The target was the ribosome maturation factor RimM from Thermosipho melanesiensis.

Target sequence: MIKTLHELLKDKVPIAVLGKTHGLNGELRLFPLTNMPEVIESLEEVFIYNEKVKKLLIGRIIHMSLANGYYIVKFRGIDTLNDAKKFVGSTLYIEKSRLPILSSDEYYFYEVIGMKVYDEKGIFLGNIDEVIQTGSNDVFVINKDTKDEILIPVIKEYVLQIDKKSNKIVVKLPEWLD

Starting antibody Fv, numbered sequentially along each chain: VH: QVQLQESGPGLVKPSETLSLTCTVSGFSDSDLALHWVRQAPGKGLEWLGVISRSGKTRYNTPFTSRLTISVDTSKNQFSLKLSSVTAADTAVYYCARGTHEYITHWGQGTLVTVSS VL: EIVLTQSPDFQSVTPKEKVTITCRASQSGYGIVHWYQQKPDQSPKLLIKHNYSLLSGIPSRFSGSGSGTDFTLTINSLEAEDAATYYCQQGADGSLTFGQGTKLEIK

A model of the two together, with the target as the first chain:
Amino acid sequence: MIKTLHELLKDKVPIAVLGKTHGLNGELRLFPLTNMPEVIESLEEVFIYNEKVKKLLIGRIIHMSLANGYYIVKFRGIDTLNDAKKFVGSTLYIEKSRLPILSSDEYYFYEVIGMKVYDEKGIFLGNIDEVIQTGSNDVFVINKDTKDEILIPVIKEYVLQIDKKSNKIVVKLPEWLD
Amino acid sequence: QVQLQESGPGLVKPSETLSLTCTVSGFSDSDLALHWVRQAPGKGLEWLGVISRSGKTRYNTPFTSRLTISVDTSKNQFSLKLSSVTAADTAVYYCARGTHEYITHWGQGTLVTVSS
Amino acid sequence: EIVLTQSPDFQSVTPKEKVTITCRASQSGYGIVHWYQQKPDQSPKLLIKHNYSLLSGIPSRFSGSGSGTDFTLTINSLEAEDAATYYCQQGADGSLTFGQGTKLEIK
Repeated sequence: MIKTLHELLKDKVPIAVLGKTHGLNGELRLFPLTNMPEVIESLEEVFIYNEKVKKLLIGRIIHMSLANGYYIVKFRGIDTLNDAKKFVGSTLYIEKSRLPILSSDEYYFYEVIGMKVYDEKGIFLGNIDEVIQTGSNDVFVINKDTKDEILIPVIKEYVLQIDKKSNKIVVKLPEWLD
Repeated sequence: QVQLQESGPGLVKPSETLSLTCTVSGFSDSDLALHWVRQAPGKGLEWLGVISRSGKTRYNTPFTSRLTISVDTSKNQFSLKLSSVTAADTAVYYCARGTHEYITHWGQGTLVTVSS
Repeated sequence: EIVLTQSPDFQSVTPKEKVTITCRASQSGYGIVHWYQQKPDQSPKLLIKHNYSLLSGIPSRFSGSGSGTDFTLTINSLEAEDAATYYCQQGADGSLTFGQGTKLEIK
């Protein structure tokens, strides 16, 4: 019986996305799906979802280095540019049981999806539906694809509090929305 | 389905005021960010300004002294007045609806020619 | 003030080819761009919002990407109906800025 993608991923969380190839020796750019570098830098074995093949593979990271705004990662067995091209756009997963406990100002993307968002005055704005990575800061998308959609850059000026215990985020609205 | 329709004179004399109205139908009032965008013949899109349901406005910098955008929510209409027009204001004028970040729906556009 | 510069200004292309249009912002802003298509004698239409999210009804041959100040629109297998002018756009607290446009023609 072939398991659905949902069934294969139900106990796993996305923690990074593979971007463009780097160099000629099979390296790839890696973009974290968490604001905590220790989680990314400690990765050894991950599950790789390759959209083109539509199946979940196991990958072993043998080298990782920090670049400006992303990581450069080397997987065992991906040794050439052509090998690496097959993996561009893949999502990396790990089992939920392998996640370290984070401090109060750190988050995994899956933790913030669905959290309730309020402005400084306590007015309910909606829920986090998506986190967009832009190369410098993350952007929270509240009420995605609705008439009440709001984008908030995840910087201290706009994201004032992330309270995981209360399932609540407090933001400062841009002047137009205020 | 949201629809927008521009109306107003197609010909305006230099130095006079260009005045257009947009009627917005088939929409929910809760996401009212109403934009005016123009396009001179053979040229690109030029954003003019936006108005919220509460009447808050933003104008593109070159137009701040000549442009007025207003809204009449009871009639589902909003309007554009551009004073002291010249031939450089000849363009197709679009009314549009969207958010504070992008446009989701565009009117057909109406050509306004500034000529003596 | 943000200026969006598109490249190329114009491209004549053969059907089935891959087309890439770039958009560069003079400032990073939120790092978010949107893309519009305008066919001859028609109003613009929103294709992609938030860098890469396709609107309902937009063919999957269209895709967007980018980060920081550099953004791309890609058409992976051009079809004749894709002959149009394409605009990138950023919003900043209610104000909008459009790129100068990129015109695609079919050979």

All structures, and all judgments of whether binding rose, fell or held, were computed rather than measured.

## Round 1: heavy 99, light 52

With isoleucine in place of heavy Thr99 (CDR-H3) and asparagine in place of light Tyr52 (CDR-L2), predicted affinity was higher. The starting antibody could not be placed reliably on RimM, whereas this variant settled with heavy Ile99 against target Glu149. Light Asn52 made no lasting contact, suggesting that isoleucine's larger nonpolar surface mattered more. Both mutations entered the parent sequence.

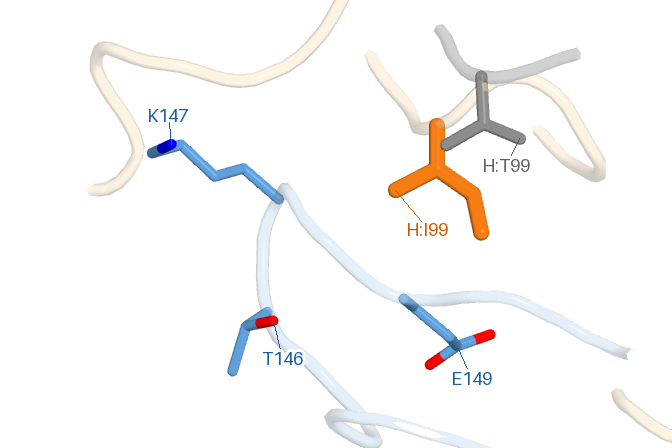
Isoleucine (orange) in place of heavy Thr99 (gray), with target Thr146, Lys147 and Glu149 (blue). Throughout, dashed lines are the polar contacts of just the one model drawn; the discussion ignores those that don't recur across predictions.

## Round 2: heavy 99

Aspartate in place of heavy Ile99 sent computed binding sharply down. Isoleucine had rested against target Glu149, but now no dependable binding arrangement emerged. Aspartate probably both removed nonpolar packing and repelled the glutamate. Isoleucine stayed.

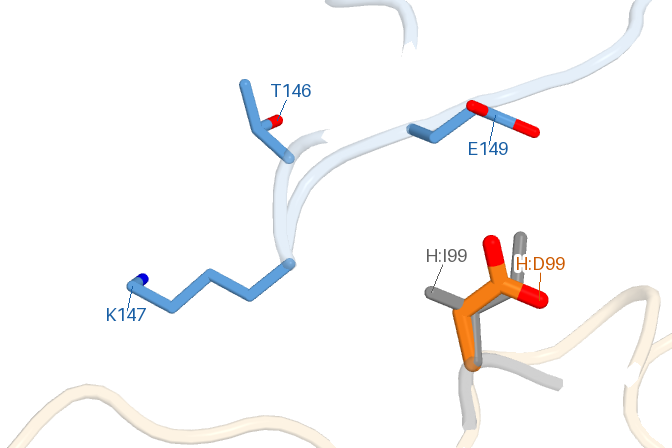
Aspartate in place of heavy Ile99, overlaid on the earlier pose with target Thr146, Lys147 and Glu149.

## Round 3: heavy 56, light 30

Histidine in place of heavy Lys56 (CDR-H2) and serine in place of light Tyr30 (CDR-L1) made a poorer predicted binder. The lysine had formed a salt bridge with target Asp178, and the tyrosine had leaned on target Pro153. Losing either the charge or the ring could explain why the variant's placement became uncertain. Neither mutation was kept.

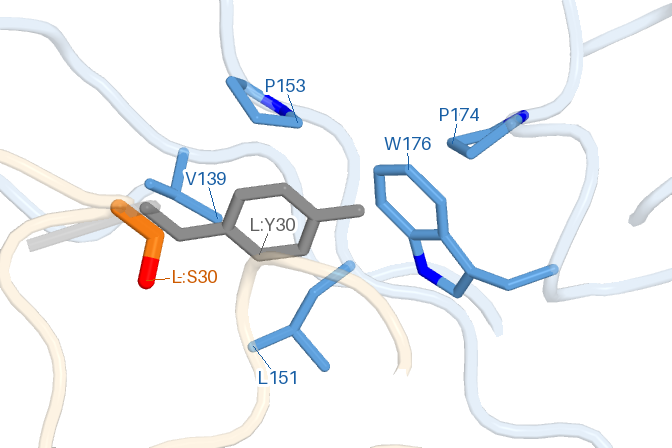
Serine in place of light Tyr30, with target Leu151, Pro153 and Pro174.

## Round 4: heavy 101

Tyrosine in place of heavy Glu101 (CDR-H3) increased predicted affinity. The glutamate had lacked a stable partner, while tyrosine nestled against target Ile150, Leu151 and Trp176 and hydrogen-bonded to the Leu151 backbone. A ring with a polar tip seemed to suit this hydrophobic patch with accessible backbone. Heavy His100 also reached target Trp176, and heavy Ser52 bonded to target Asp178, although heavy Tyr102 and light Ile32 lost packing. The mutation was carried forward.

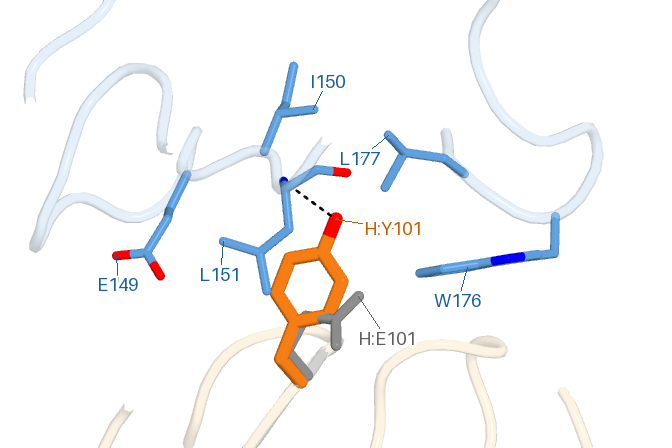
Tyrosine in place of heavy Glu101, with target Ile150, Leu151 and Trp176.

## Round 5: heavy 100, light 50

A variant with tryptophan in place of heavy His100 (CDR-H3) and alanine in place of light His50 (CDR-L2) was predicted to bind worse. Tryptophan preserved contact with target Trp176 and Leu177, but alanine gave up packing against target Ile132 and Leu151 and a hydrogen bond to Glu149. The antibody shifted, and heavy Tyr101 left target Ile150. Trimming light His50 was a plausible cause, though tryptophan's bulk could have contributed. Both histidines stayed.

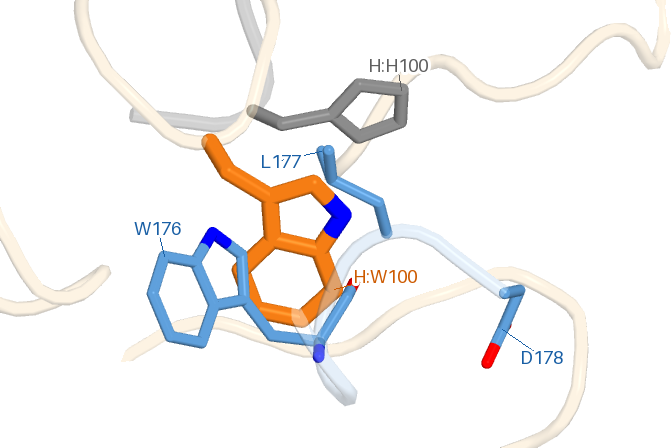
Tryptophan in place of heavy His100, with target Trp176, Leu177 and Asp178.

## Round 6: heavy 53 and 101

Histidine in place of both heavy Arg53 (CDR-H2) and heavy Tyr101 lowered predicted affinity. Heavy His53 grazed target Asp178, where arginine had held no consistent contact. Heavy His101 kept the backbone hydrogen bond and still met target Leu151 and Trp176, but missed Ile150. The smaller, more polar ring may have filled the patch less well. The parent sequence was unchanged.

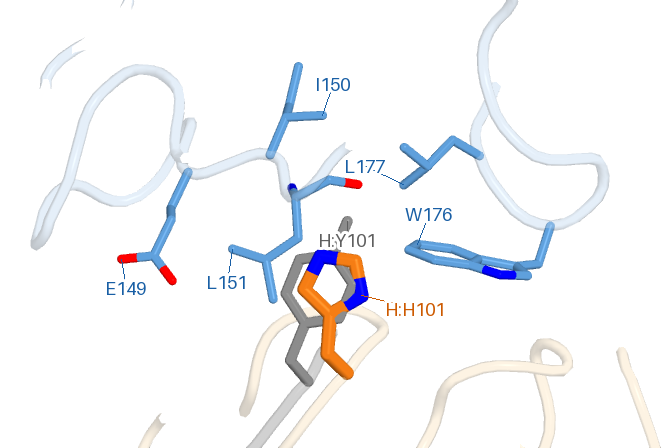
Histidine in place of heavy Tyr101, with target Ile150, Leu151 and Trp176.

## Round 7: heavy 101

With tryptophan in place of heavy Tyr101, predicted affinity was far lower. The new ring touched target Leu151 but lost Ile150, Trp176 and the backbone hydrogen bond, suggesting that its shape fitted poorly. Gains elsewhere, including a salt bridge from heavy Lys56 to target Asp178, did not compensate. Tyrosine was retained.

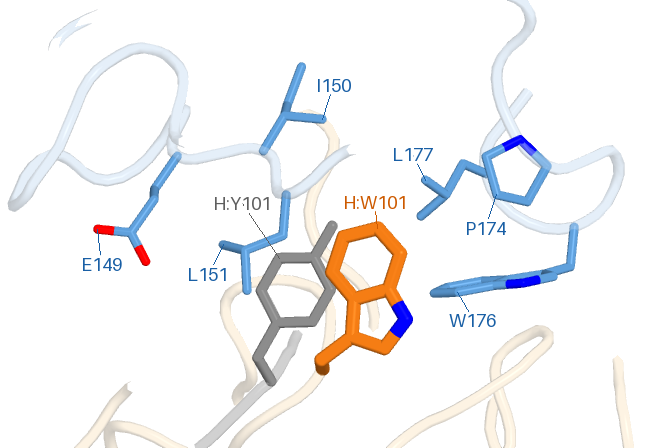
Tryptophan in place of heavy Tyr101, with target Ile150, Leu151 and Trp176.

## Round 8: heavy 101, light 93

Phenylalanine in place of heavy Tyr101 and isoleucine in place of light Asp93 (CDR-L3) gave a much poorer predicted binder. No trustworthy complex emerged. Phenylalanine lacked the hydroxyl that probably bonded to target Leu151, while the aspartate had only brushed target Trp176. That pointed toward the hydroxyl, but the mutations were not tested separately. Both were dropped.

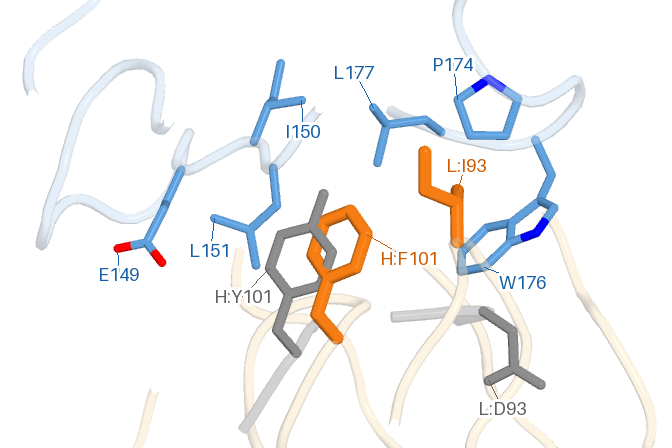
Phenylalanine in place of heavy Tyr101 and isoleucine in place of light Asp93, with target Ile150, Leu151 and Trp176.

## Round 9: heavy 32, light 52

With tyrosine in place of both heavy Leu32 (CDR-H1) and light Asn52, computed binding went up. Neither old residue had engaged RimM consistently. Heavy Tyr32 now lay against target Lys147, and the restored light Tyr52 hydrogen-bonded to target Glu130, so longer reach may have helped at either site. Heavy Asp29 also met target Lys147, and heavy Lys56 replaced heavy Ser52 as a partner of target Asp178. Both tyrosines joined the parent sequence.

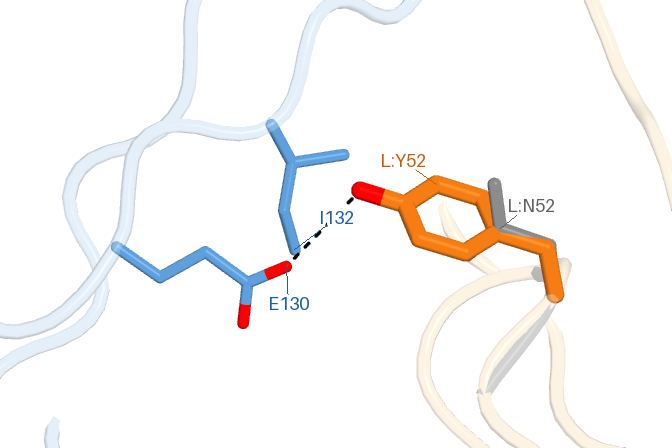
Tyrosine in place of light Asn52, with the old binder overlaid on the new pose beside target Glu130 and Ile132.

## Round 10: heavy 101

Glutamate in place of heavy Tyr101 decreased predicted affinity. Of tyrosine's contacts, only packing against target Leu151 survived, and heavy Arg58 and His100 also lost target Trp176. The ring therefore appeared to support its neighbours in a way the flexible, charged side chain could not. Tyrosine stayed.

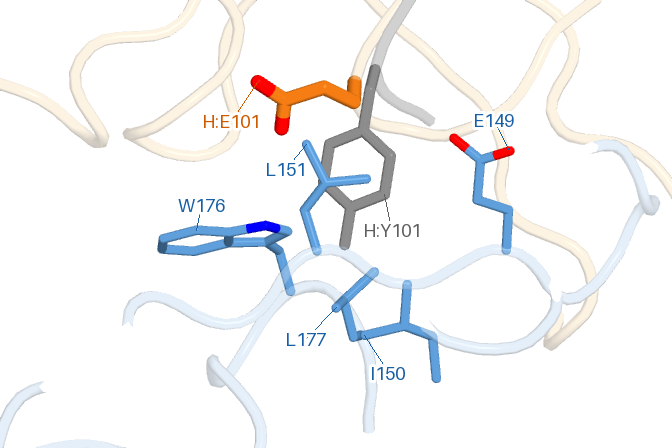
Glutamate in place of heavy Tyr101, with target Ile150, Leu151 and Trp176.

## Round 11: light 30 and 52

Tryptophan in place of light Tyr30 and leucine in place of light Tyr52 left predicted affinity about the same. Tryptophan kept contact with target Leu151 and Pro153 and extended to Pro174. Leucine traded the hydrogen bond to target Glu130 for packing against target Phe31, while heavy Ser52 and Ser54 bonded to target Asp178. Gains and losses may have cancelled, or both mutations may have been neutral. Neither was adopted.

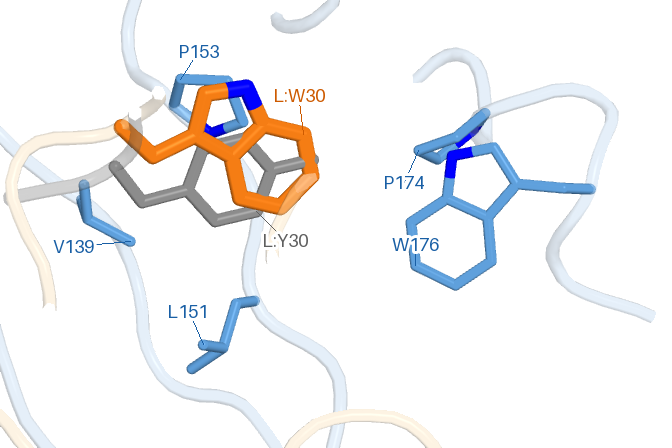
Tryptophan in place of light Tyr30, with target Leu151, Pro153 and Pro174.

## Round 12: heavy 58

With glutamate in place of heavy Arg58 (CDR-H2), the antibody was predicted to bind worse. Arginine had lain against target Trp176, whereas glutamate found no regular partner, and heavy His100 lost that tryptophan too. The electron-rich ring likely preferred a long, positive neighbour to a shorter, negative one. Arginine remained.

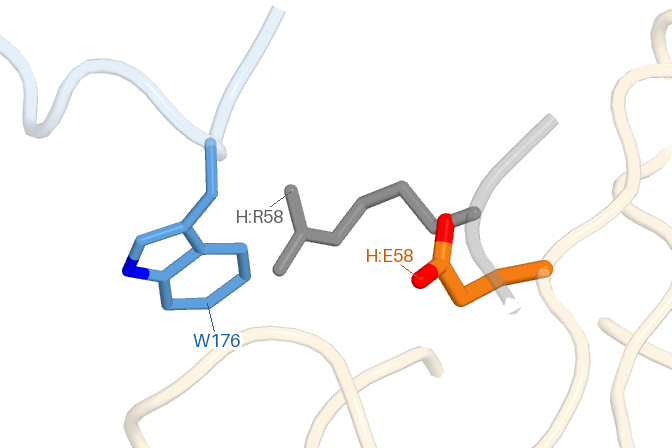
Glutamate in place of heavy Arg58, with target Trp176.

## Round 13: light 92

Serine in place of light Ala92 (CDR-L3) produced a better predicted binder. Both residues merely skimmed target Trp176. Elsewhere, target Asp178 exchanged its salt bridge with heavy Lys56 for a hydrogen bond with heavy Ser52. The contacts did not clearly explain the gain. Serine was carried forward.

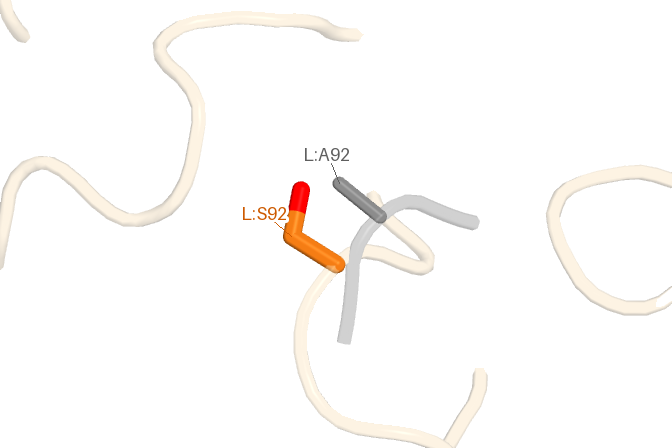
Serine in place of light Ala92, with no target residue near enough to draw.

## Round 14: heavy 99

With threonine in place of heavy Ile99, computed binding went down. Isoleucine had pressed against target Lys147 and Glu149, but threonine only grazed target Thr146, and heavy Asp31 lost its salt bridge to that lysine. Isoleucine probably covered the hydrocarbon stems of these charged side chains better, and it was kept.

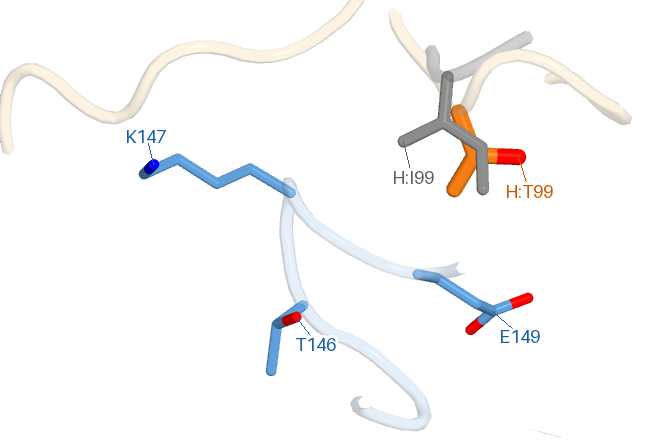
Threonine in place of heavy Ile99, with target Thr146, Lys147 and Glu149.

## Round 15: heavy 29, light 53

Asparagine in place of heavy Asp29 (CDR-H1) and glycine in place of light Ser53 (CDR-L2) increased predicted affinity. The aspartate had rested on target Lys147, and the serine had brushed target Glu130. Neither replacement held a contact, and the salt bridge from heavy Asp31 to target Lys147 disappeared, so the contacts left this gain unexplained. Both mutations were kept.

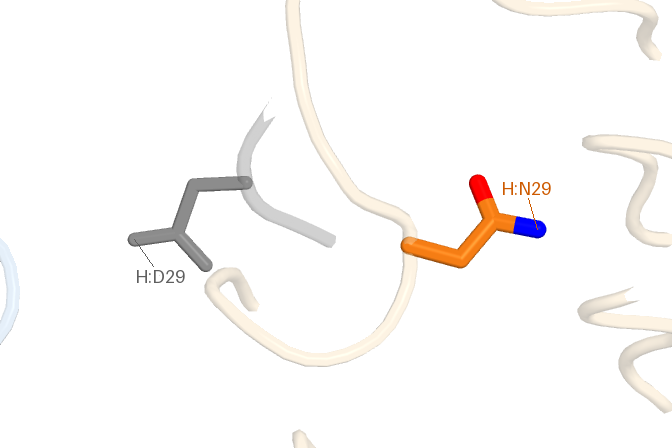
Asparagine in place of heavy Asp29, with the old binder overlaid on the new pose and no target residue near enough to draw.

## Final design

The round 15 variant was the best overall, with a confidently modelled interface and far higher predicted affinity than the start.

Final sequence: VH: QVQLQESGPGLVKPSETLSLTCTVSGFSNSDYALHWVRQAPGKGLEWLGVISRSGKTRYNTPFTSRLTISVDTSKNQFSLKLSSVTAADTAVYYCARGIHYYITHWGQGTLVTVSS VL: EIVLTQSPDFQSVTPKEKVTITCRASQSGYGIVHWYQQKPDQSPKLLIKHNYGLLSGIPSRFSGSGSGTDFTLTINSLEAEDAATYYCQQGSDGSLTFGQGTKLEIK

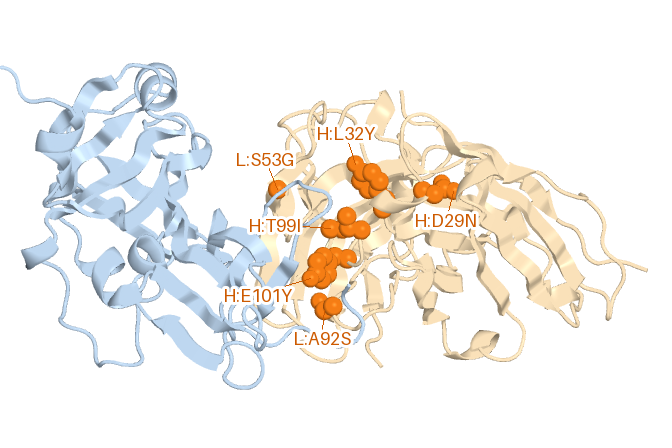
The final complex, with RimM pale blue, the antibody pale orange and side chains that differ from the start as orange spheres.

The predictions favored an interface built around CDR-H3. Heavy 101 did best as tyrosine, covering target Ile150, Leu151 and Trp176 while bonding to the backbone, and heavy 99 as nonpolar isoleucine against target Lys147 and Glu149. Arginine was preferred at heavy 58, beside target Trp176.

Paired mutations gave less certain support to histidine at light 50, combining packing with a hydrogen bond to target Glu149, an aromatic ring at light 30 over target Leu151 and Pro153, and tyrosine at heavy 32 against target Lys147. In the final model, heavy Ser52, Ser54 and His100 also supplied hydrogen bonds to target Asp178.

The predictions disfavored acidic side chains at heavy 58, 99 and 101, threonine at heavy 99 and tryptophan at heavy 101.